Designing a nanobody against ClpS

The target is the bacterial ATP-dependent Clp protease adapter protein ClpS: MATEPGQHRGTAILEREEARDAKPPRWKVVLLNDDYTTMEFVIHVLKSYFHKSHAEATELMLTVHEQGSAVAGVYSRDIAETKVAQVQAAATAEGHPLRCRAEPE

The starting nanobody, numbered sequentially rather than by an antibody scheme, is: QVQLVESGGGLVQAGDSLRLSCAASGRINSITEYGWFRQAPGKERERVASIDLIEGTTDYADSVKGRFTISRDNAKRTLYLQMNTLKPEDTAVYYCAARDLSDRWYWGQGTQVTVSS

Co-folded model of the target and the binder:
């Protein structure tokens, strides 16, 4: 039943009551601007790993350029961490310094 | 802010192929378009080929369609112009060019291509 903010099942009598009302936080995946990563690579990343349409990806890319960063998506923690790893691997493979991180919403 | 350096020009015979390269450096994150232009002696500079980086489209002058191909190597930040079936009228100084979000153009120094009969 329930407990702490730990969202894992389990356990003891102590967890019966309101402990299971806690909601797990969602995580933002944020792309950061830099002087070298090309606009087309940012668009490619948003389409390939965040499943944005071309128009959405272009708008988010311009936000990264204008504001210094943009939220590419909001996911469970595990999915957000997977997205970060995918973007980092793609950037490294193509020689771009693009940075990406996951943050609690 | 953006520097462009062309290479690969030279003297070739009609029918030959040649590949031009352009290395881009500096604050290239704001570039929206790359292109190749050329200028023959006594003539106005003309667009040869271009790539729009946002829409991913390419465009070619009618005089080079089917013979020239523009391409990029994103990892090296290099723009290419593959020129096949060269003709004497392709003789010109070829310039690499880039346009940024503010519609400012940056130009390389140019590389000479001479095609003999």
């Amino acid at each position: 039943m329930a407990t702490e903010p730990g969202q894992h099942r389990g356990t003891a009598i102590l967890e019966r009551e309101e402990a299971r009302d806690a909601k797990p936080p969602r995580w933002k995946v944020v792309l950061l601007n830099d002087d070298y990563t090309t606009m087309e690579f940012v668009i490619h990343v948003l389409k390939s790993y965040f499943h944005k349409s071309h128009a959405e990806a272009t708008e988010l890319m311009l936000t990264v350029h204008e504001q210094g960063s943009a939220v590419a998506g909001v996911y469970s923690r595990d999915i957000a961490e997977t997205k970060v790893a995918q973007v980092q691997a793609a950037a490294t493979a193509e020689g771009h310094p693009l940075r990406c991180r996951a943050e609690p919403e | 802010q953006v520097q462009l350096v062309e290479s690969g020009g030279g003297l070739v015979q009609a029918g030959d192929s040649l590949r031009l390269s352009c290395a881009a450096s500096g604050r290239i994150n704001s570039i929206t378009e790359y292109g190749w232009f050329r200028q023959a002696p006594g003539k106005e500079r003309e667009r040869v080929a271009s790539i729009d980086l946002i829409e991913g489209t390419t465009d070619y002058a009618d005089s080079v369609k089917g013979r020239f191909t523009i391409s990029r190597d994103n990892a090296k930040r290099t723009l290419y112009l593959q020129m096949n079936t060269l003709k004497p009228e392709d003789t010109a100084v070829y310039y690499c060019a880039a346009r940024d979000l503010s519609d400012r153009w940056y130009w390389g120094q140019g590389t000479q291509v001479t095609v003999s009969s």

All structures and binding outcomes here are computed predictions, not measurements.

Problem: Is T32F+L53V likely to strengthen the starting nanobody's binding?

Solution: Yes, likely, and this design becomes the running best. In the binder's CDR1 loop, T32 only grazes target M39, whereas F32 packs against it. In CDR2, V53 rests on target E40 as leucine did. Binder I54 gains contact with target M39 and I43, and binder N29 adds a backbone hydrogen bond to target H65, though binder I28 leaves target Y36. Better cover for the greasy methionine plausibly helps, but neither mutation can be credited alone.

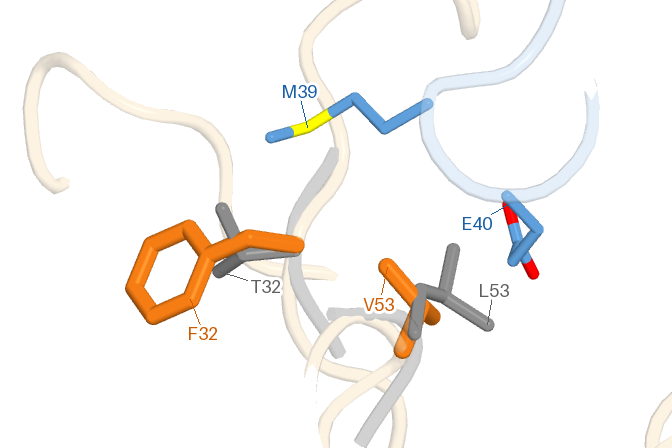
T32F+L53V beside target M39 and E40, with old side chains gray, new ones orange and target residues blue. Each close-up shows one of several predicted models, with close polar atoms joined by dashes; the text goes by what most predictions agree on, which may be fewer bonds.

Problem: Does N29D, in CDR1, strengthen the binder's hold on the target?

Solution: No, predicted binding gets weaker. Binder N29 hydrogen-bonds to the backbone of target D34 and uses its own backbone to bond with target D35 and H65. Aspartate keeps only the D35 bond and brings a negative charge close to that acidic residue. Repulsion and the lost bonds probably both count.

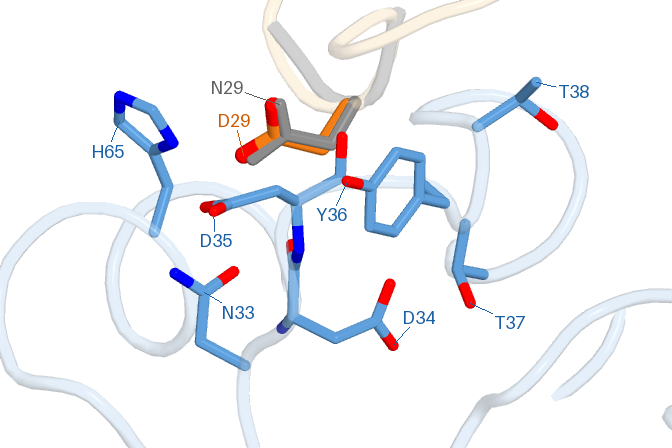
N29D with the target stretch from N33 to T38, and H65.

Problem: What does R27H, in CDR1, do to affinity for the target?

Solution: It leaves predicted affinity about the same, so the running best stands. Binder R27 forms a salt bridge with target D35. Histidine gives that up but touches both D35 and Y36 of the target. Either the bridge is worth little or the added packing makes up for it.

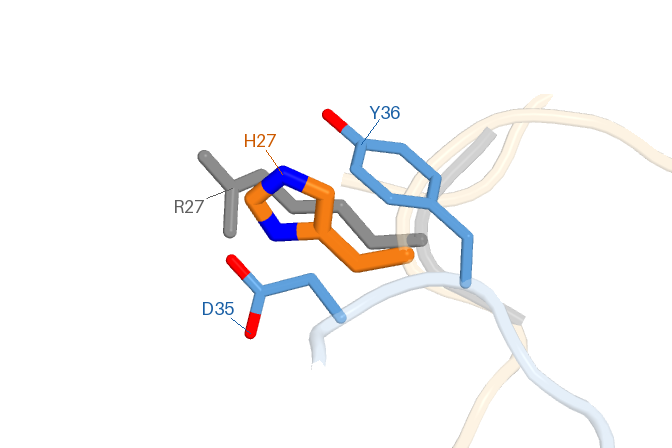
R27H beside target D35 and Y36.

Problem: Is S30A, in CDR1, likely to strengthen binding?

Solution: No, it is probably neutral, and it is not kept. Serine and alanine both only brush target M39 and H65, so the serine hydroxyl seems dispensable. Binder V53 picks up contact with target M39, without evident benefit.

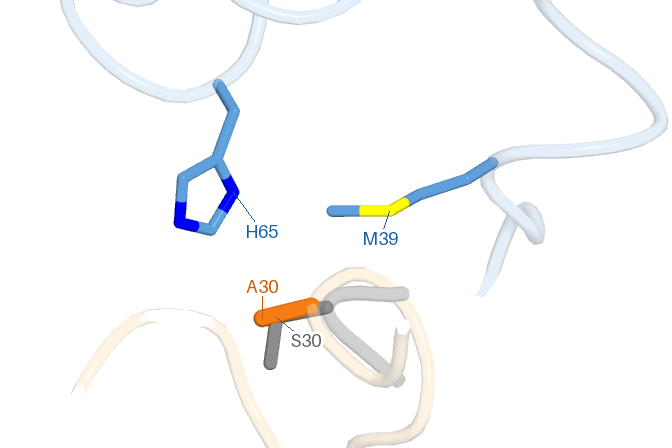
S30A near target M39 and H65.

Problem: Does N29H tighten the binder's grip?

Solution: No, the modelled grip weakens. Histidine touches the same target residues as asparagine and hydrogen-bonds to the backbone of target D35, but the bonds to target D34 and H65 go. Binder positions 28 and 29 also both lose their backbone-to-backbone bonds with D35, while binder R27 gains contact with target Y36. The ring may push CDR1 out of its close fit with the target loop.

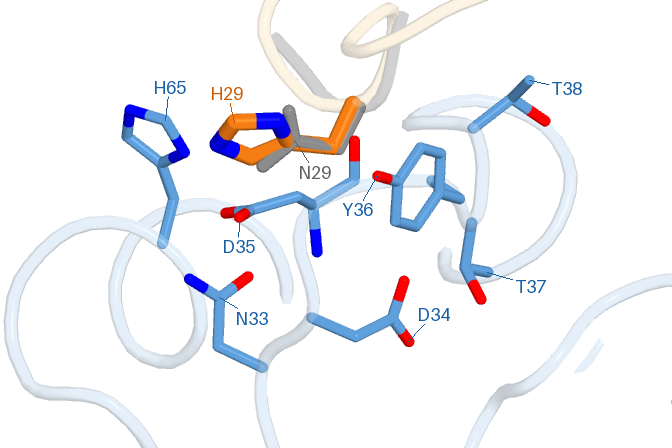
N29H with target residues N33 to T38 and H65.

Problem: What does I31V, in CDR1, do to affinity?

Solution: Predicted affinity hardly moves, and the binder keeps I31. Both side chains have only a glancing contact with target M39, so trimming one methyl group changes little at the interface.

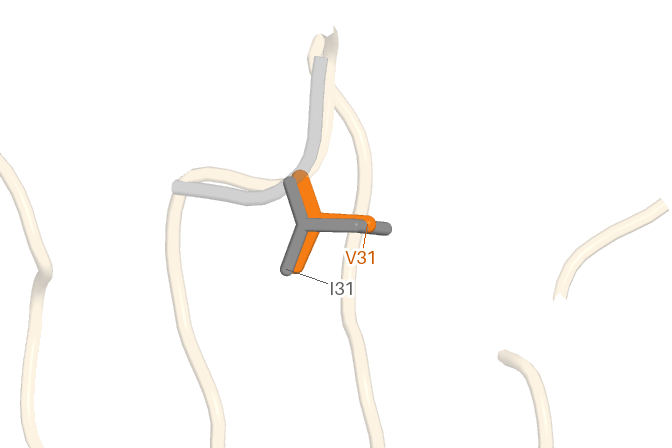
I31V, with no target residue near enough to be drawn.

Problem: Is V53Y likely to strengthen binding?

Solution: No, it probably weakens it. Binder V53 simply packs against target E40. Tyrosine adds hydrogen bonds to target E40 and, through its backbone, H54, and binder N74 gains one to target H96. However, binder I54 comes away from target M39 and I43, and binder I28 loses its backbone bond with target D35. The large ring appears to buy polar contacts at the expense of its neighbors' fit.

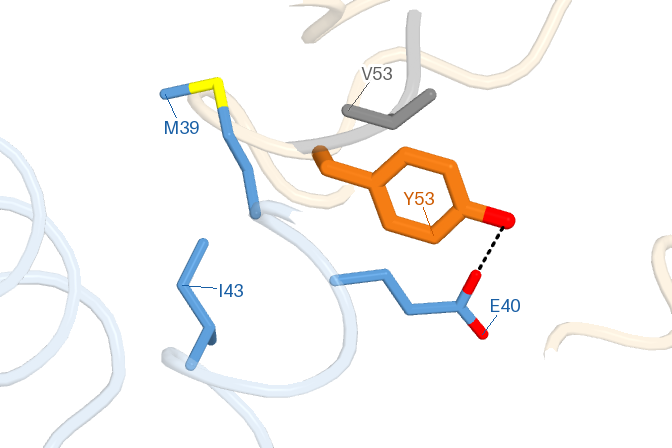
V53Y among target M39, E40 and I43.

Problem: Does S30T strengthen the binder's hold?

Solution: No, binding is predicted to get weaker. Threonine presses against target H65, which serine only skims, and binder N29 loses its backbone hydrogen bond to that histidine. Since alanine is tolerated here, the likely trouble is the branched side chain crowding a useful bond next door.

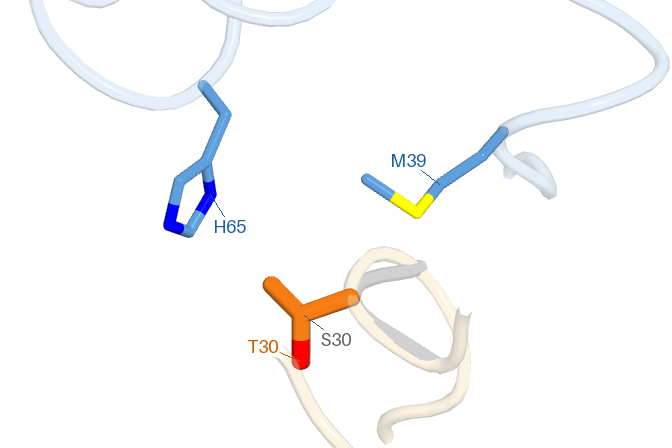
S30T near target M39 and H65.

Problem: What does V53S do to affinity?

Solution: It reduces predicted affinity. Serine keeps valine's contact with target E40 and adds a hydrogen bond to it. Tyrosine also made such a bond and also fared worse, which suggests that this site prefers a compact nonpolar group. A hydrogen bond can gain little when both partners must give up water to form it.

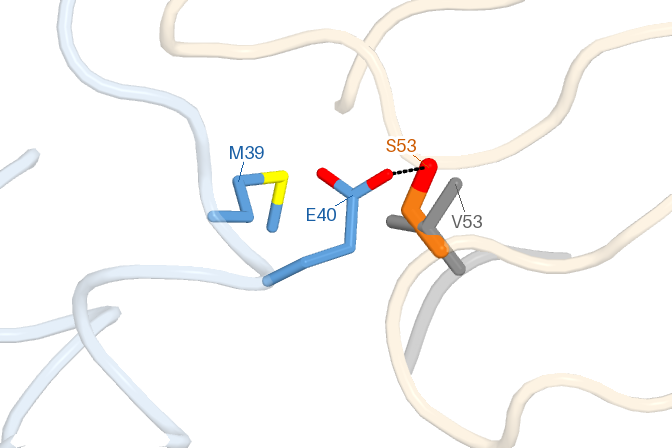
V53S beside target M39 and E40.

Problem: Is R27L+E55F likely to strengthen binding?

Solution: No, it probably weakens it greatly. Binder L27 touches target D35 and Y36 but cannot form arginine's salt bridge. In CDR2, F55 lies against target H54 in place of the hydrogen bond made by glutamate. Binder N29 also loses its backbone bond to target H65, and binder F32 leaves target M39. The disturbance spreads beyond the mutated sites, and this trial cannot divide the blame between them.

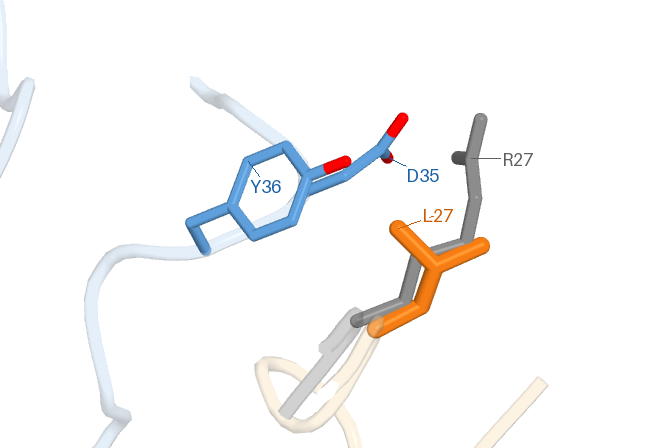
R27L, one of the two mutations, beside target D35 and Y36.

Problem: Does R27E strengthen the binder's hold?

Solution: No, predicted binding stays roughly where it was, and R27 remains. Glutamate replaces the salt bridge to target D35 with a like charge nearby, while touching target D35 and Y36. That even a charge reversal is tolerated suggests that charge matters little at binder position 27.

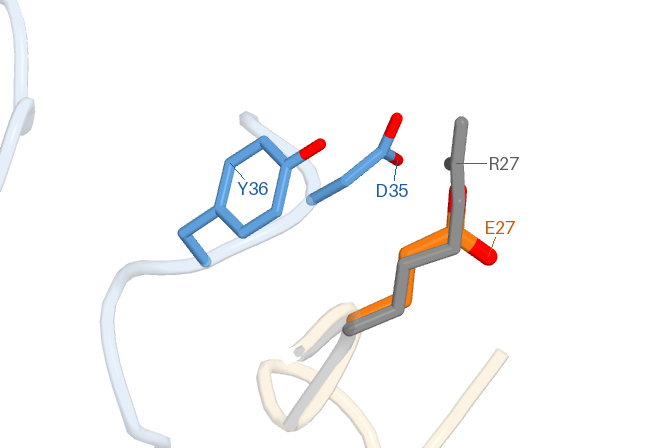
R27E beside target D35 and Y36.

Problem: What does N29R do to affinity?

Solution: It raises predicted affinity, and R29 joins F32 and V53 in the running best. Like asparagine, arginine bonds to the backbones of target D34 and D35. It gives up target Y36 and H65 but adds a salt bridge with D34 and hydrogen bonds to target N33 and the T37 backbone. Binder R27 and V53 also gain contact with target Y36 and M39, respectively. A flexible, positive side chain seems well suited to this acidic loop.

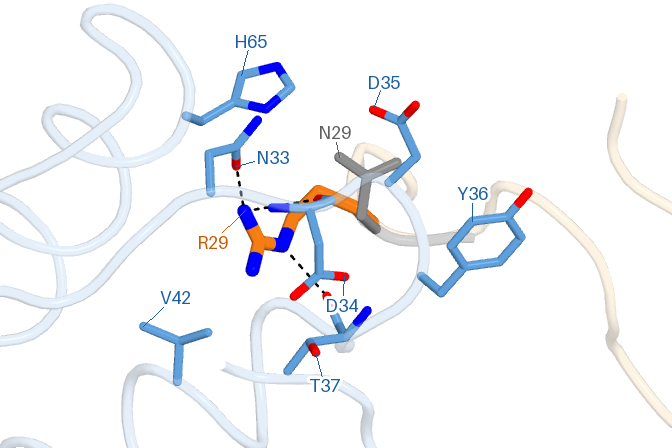
N29R with target residues N33 to T37, V42 and H65.

Problem: Is I28W, in CDR1, likely to strengthen binding?

Solution: No, it is predicted to be far worse. In the running best, binder I28 pairs its backbone with target D35 and packs against target T38. With tryptophan, the complex cannot be modelled with confidence, so its contacts are unknown. The ring may be too big for the site, but that is only a guess.

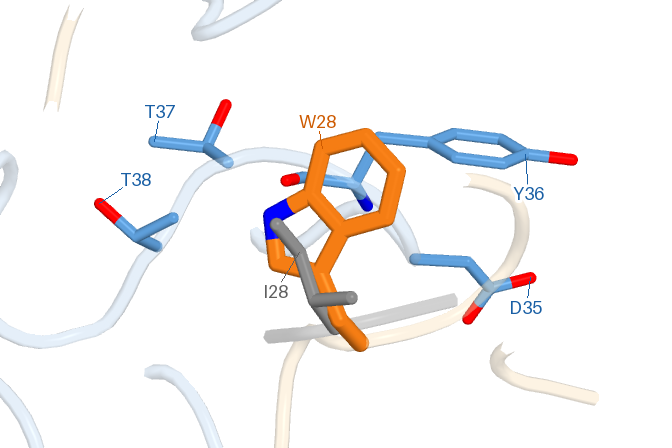
I28W with target residues D35 to T38.

Problem: Does E55F on its own strengthen the binder's hold?

Solution: No, modelled binding gets weaker. Phenylalanine again trades glutamate's hydrogen bond to target H54 for packing, and binder V53 loses touch with target M39. The histidine seems to prefer a polar partner. This mutation may thus explain part of the drop with R27L+E55F, although the running best has changed since that trial.

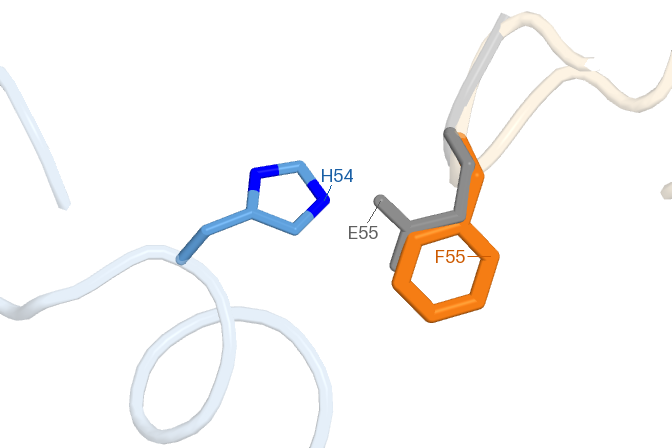
E55F beside target H54.

Problem: What does R29Y do to affinity?

Solution: It sharply reduces predicted affinity. Tyrosine lies against target N33 through Y36 and H65, but loses arginine's salt bridge and all its hydrogen bonds, including the backbone pairing with target D35. Binder I54 gains contact with target M61, while binder V53 leaves target M39. As with histidine, a rigid ring seems to keep the two backbones from pairing here.

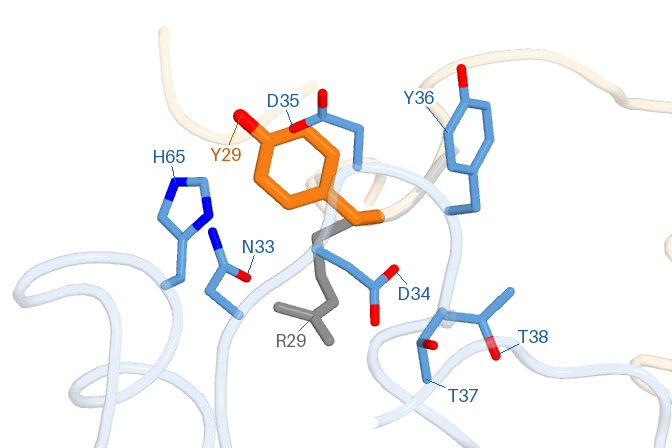
R29Y with target residues N33 to T38 and H65.

Problem: Is R29G likely to strengthen binding?

Solution: Yes, likely, and the running best now carries G29. All of arginine's side-chain contacts vanish, yet glycine keeps the backbone pairing with target D35 and restores the backbone bond to target H65. Binder I54 also gains contact with target M61. Glycine's small size and flexibility may let the loop settle closer, which would make backbone placement more valuable here than the salt bridge.

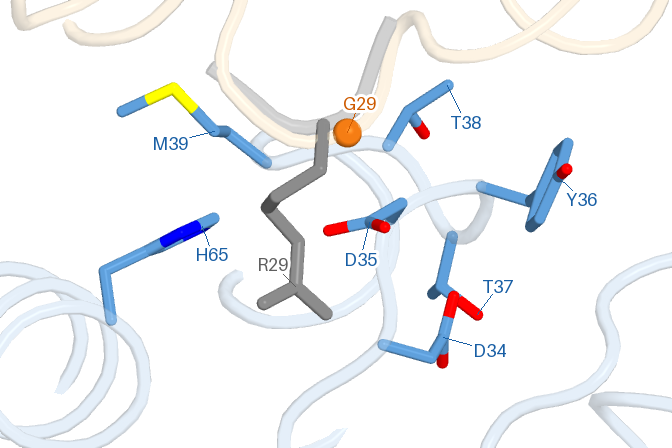
R29G with target residues D34 to M39 and H65.

Problem: Does S30Q+E55D strengthen the binder's hold?

Solution: No, predicted binding gets weaker, and neither mutation is kept. Binder Q30, like serine, only grazes target M39 and H65. Binder D55 just skims target H54, as glutamate does in the current running best. Binder V53 loses contact with target M39, but the contacts otherwise offer little explanation, and neither mutation can be singled out.

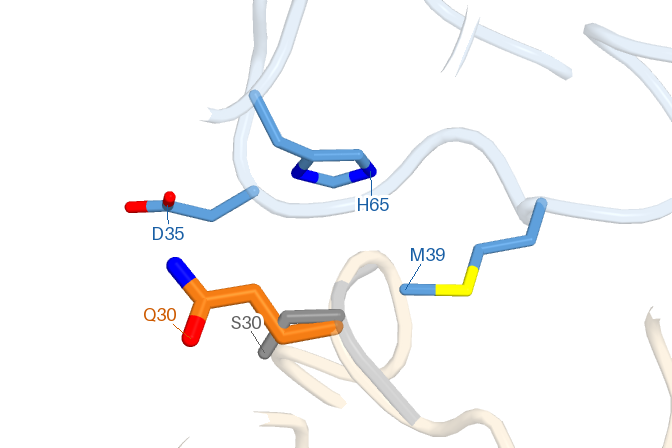
S30Q, one of the two mutations, near target D35, M39 and H65.

The best design overall is N29G+T32F+L53V relative to the start. It is predicted to bind far better than the starting nanobody, and its interface is modelled with confidence.

Its sequence is: QVQLVESGGGLVQAGDSLRLSCAASGRIGSIFEYGWFRQAPGKERERVASIDVIEGTTDYADSVKGRFTISRDNAKRTLYLQMNTLKPEDTAVYYCAARDLSDRWYWGQGTQVTVSS

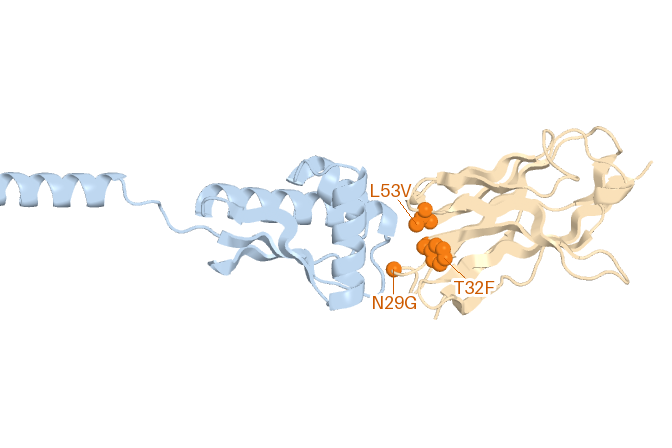
The whole final complex, with the target pale blue, the binder pale orange and the side chains that differ from the start as orange spheres.

Against ClpS, the predictions favor a CDR1 whose backbone fits closely to the target loop around D35. Binder positions 28 and 29 both pair with the D35 backbone, and position 29 also bonds to target H65. Glycine does best at 29, followed by arginine, while aspartate and the rings of histidine and tyrosine do worse. Isoleucine is the safer choice at 28, and a small, unbranched serine or alanine suits 30. Position 27 tolerates changes of charge, and 31 accepts valine or isoleucine.

The predictions also favor nonpolar cover for the target's helical surface. Binder F32, V53, I54 and the CDR3 residue L101 surround target M39, with I54 extending to target I43, T58 and M61, and L101 to target L62 and H65. In the binder's framework, R72 forms a salt bridge with target E40, N74 hydrogen-bonds to target T38, and R77 bonds to target E94, G95 and H96. Positions 54 and 101 and these framework residues are not varied, so their importance is inferred from contacts alone.

The changes to avoid, by these predictions, are aromatic rings at binder positions 28, 29, 53 and 55, a negative charge at 29, threonine at 30 and serine at 53. Extra contacts tend not to pay when they disturb the backbone pairing with target D35 or the packing around target M39.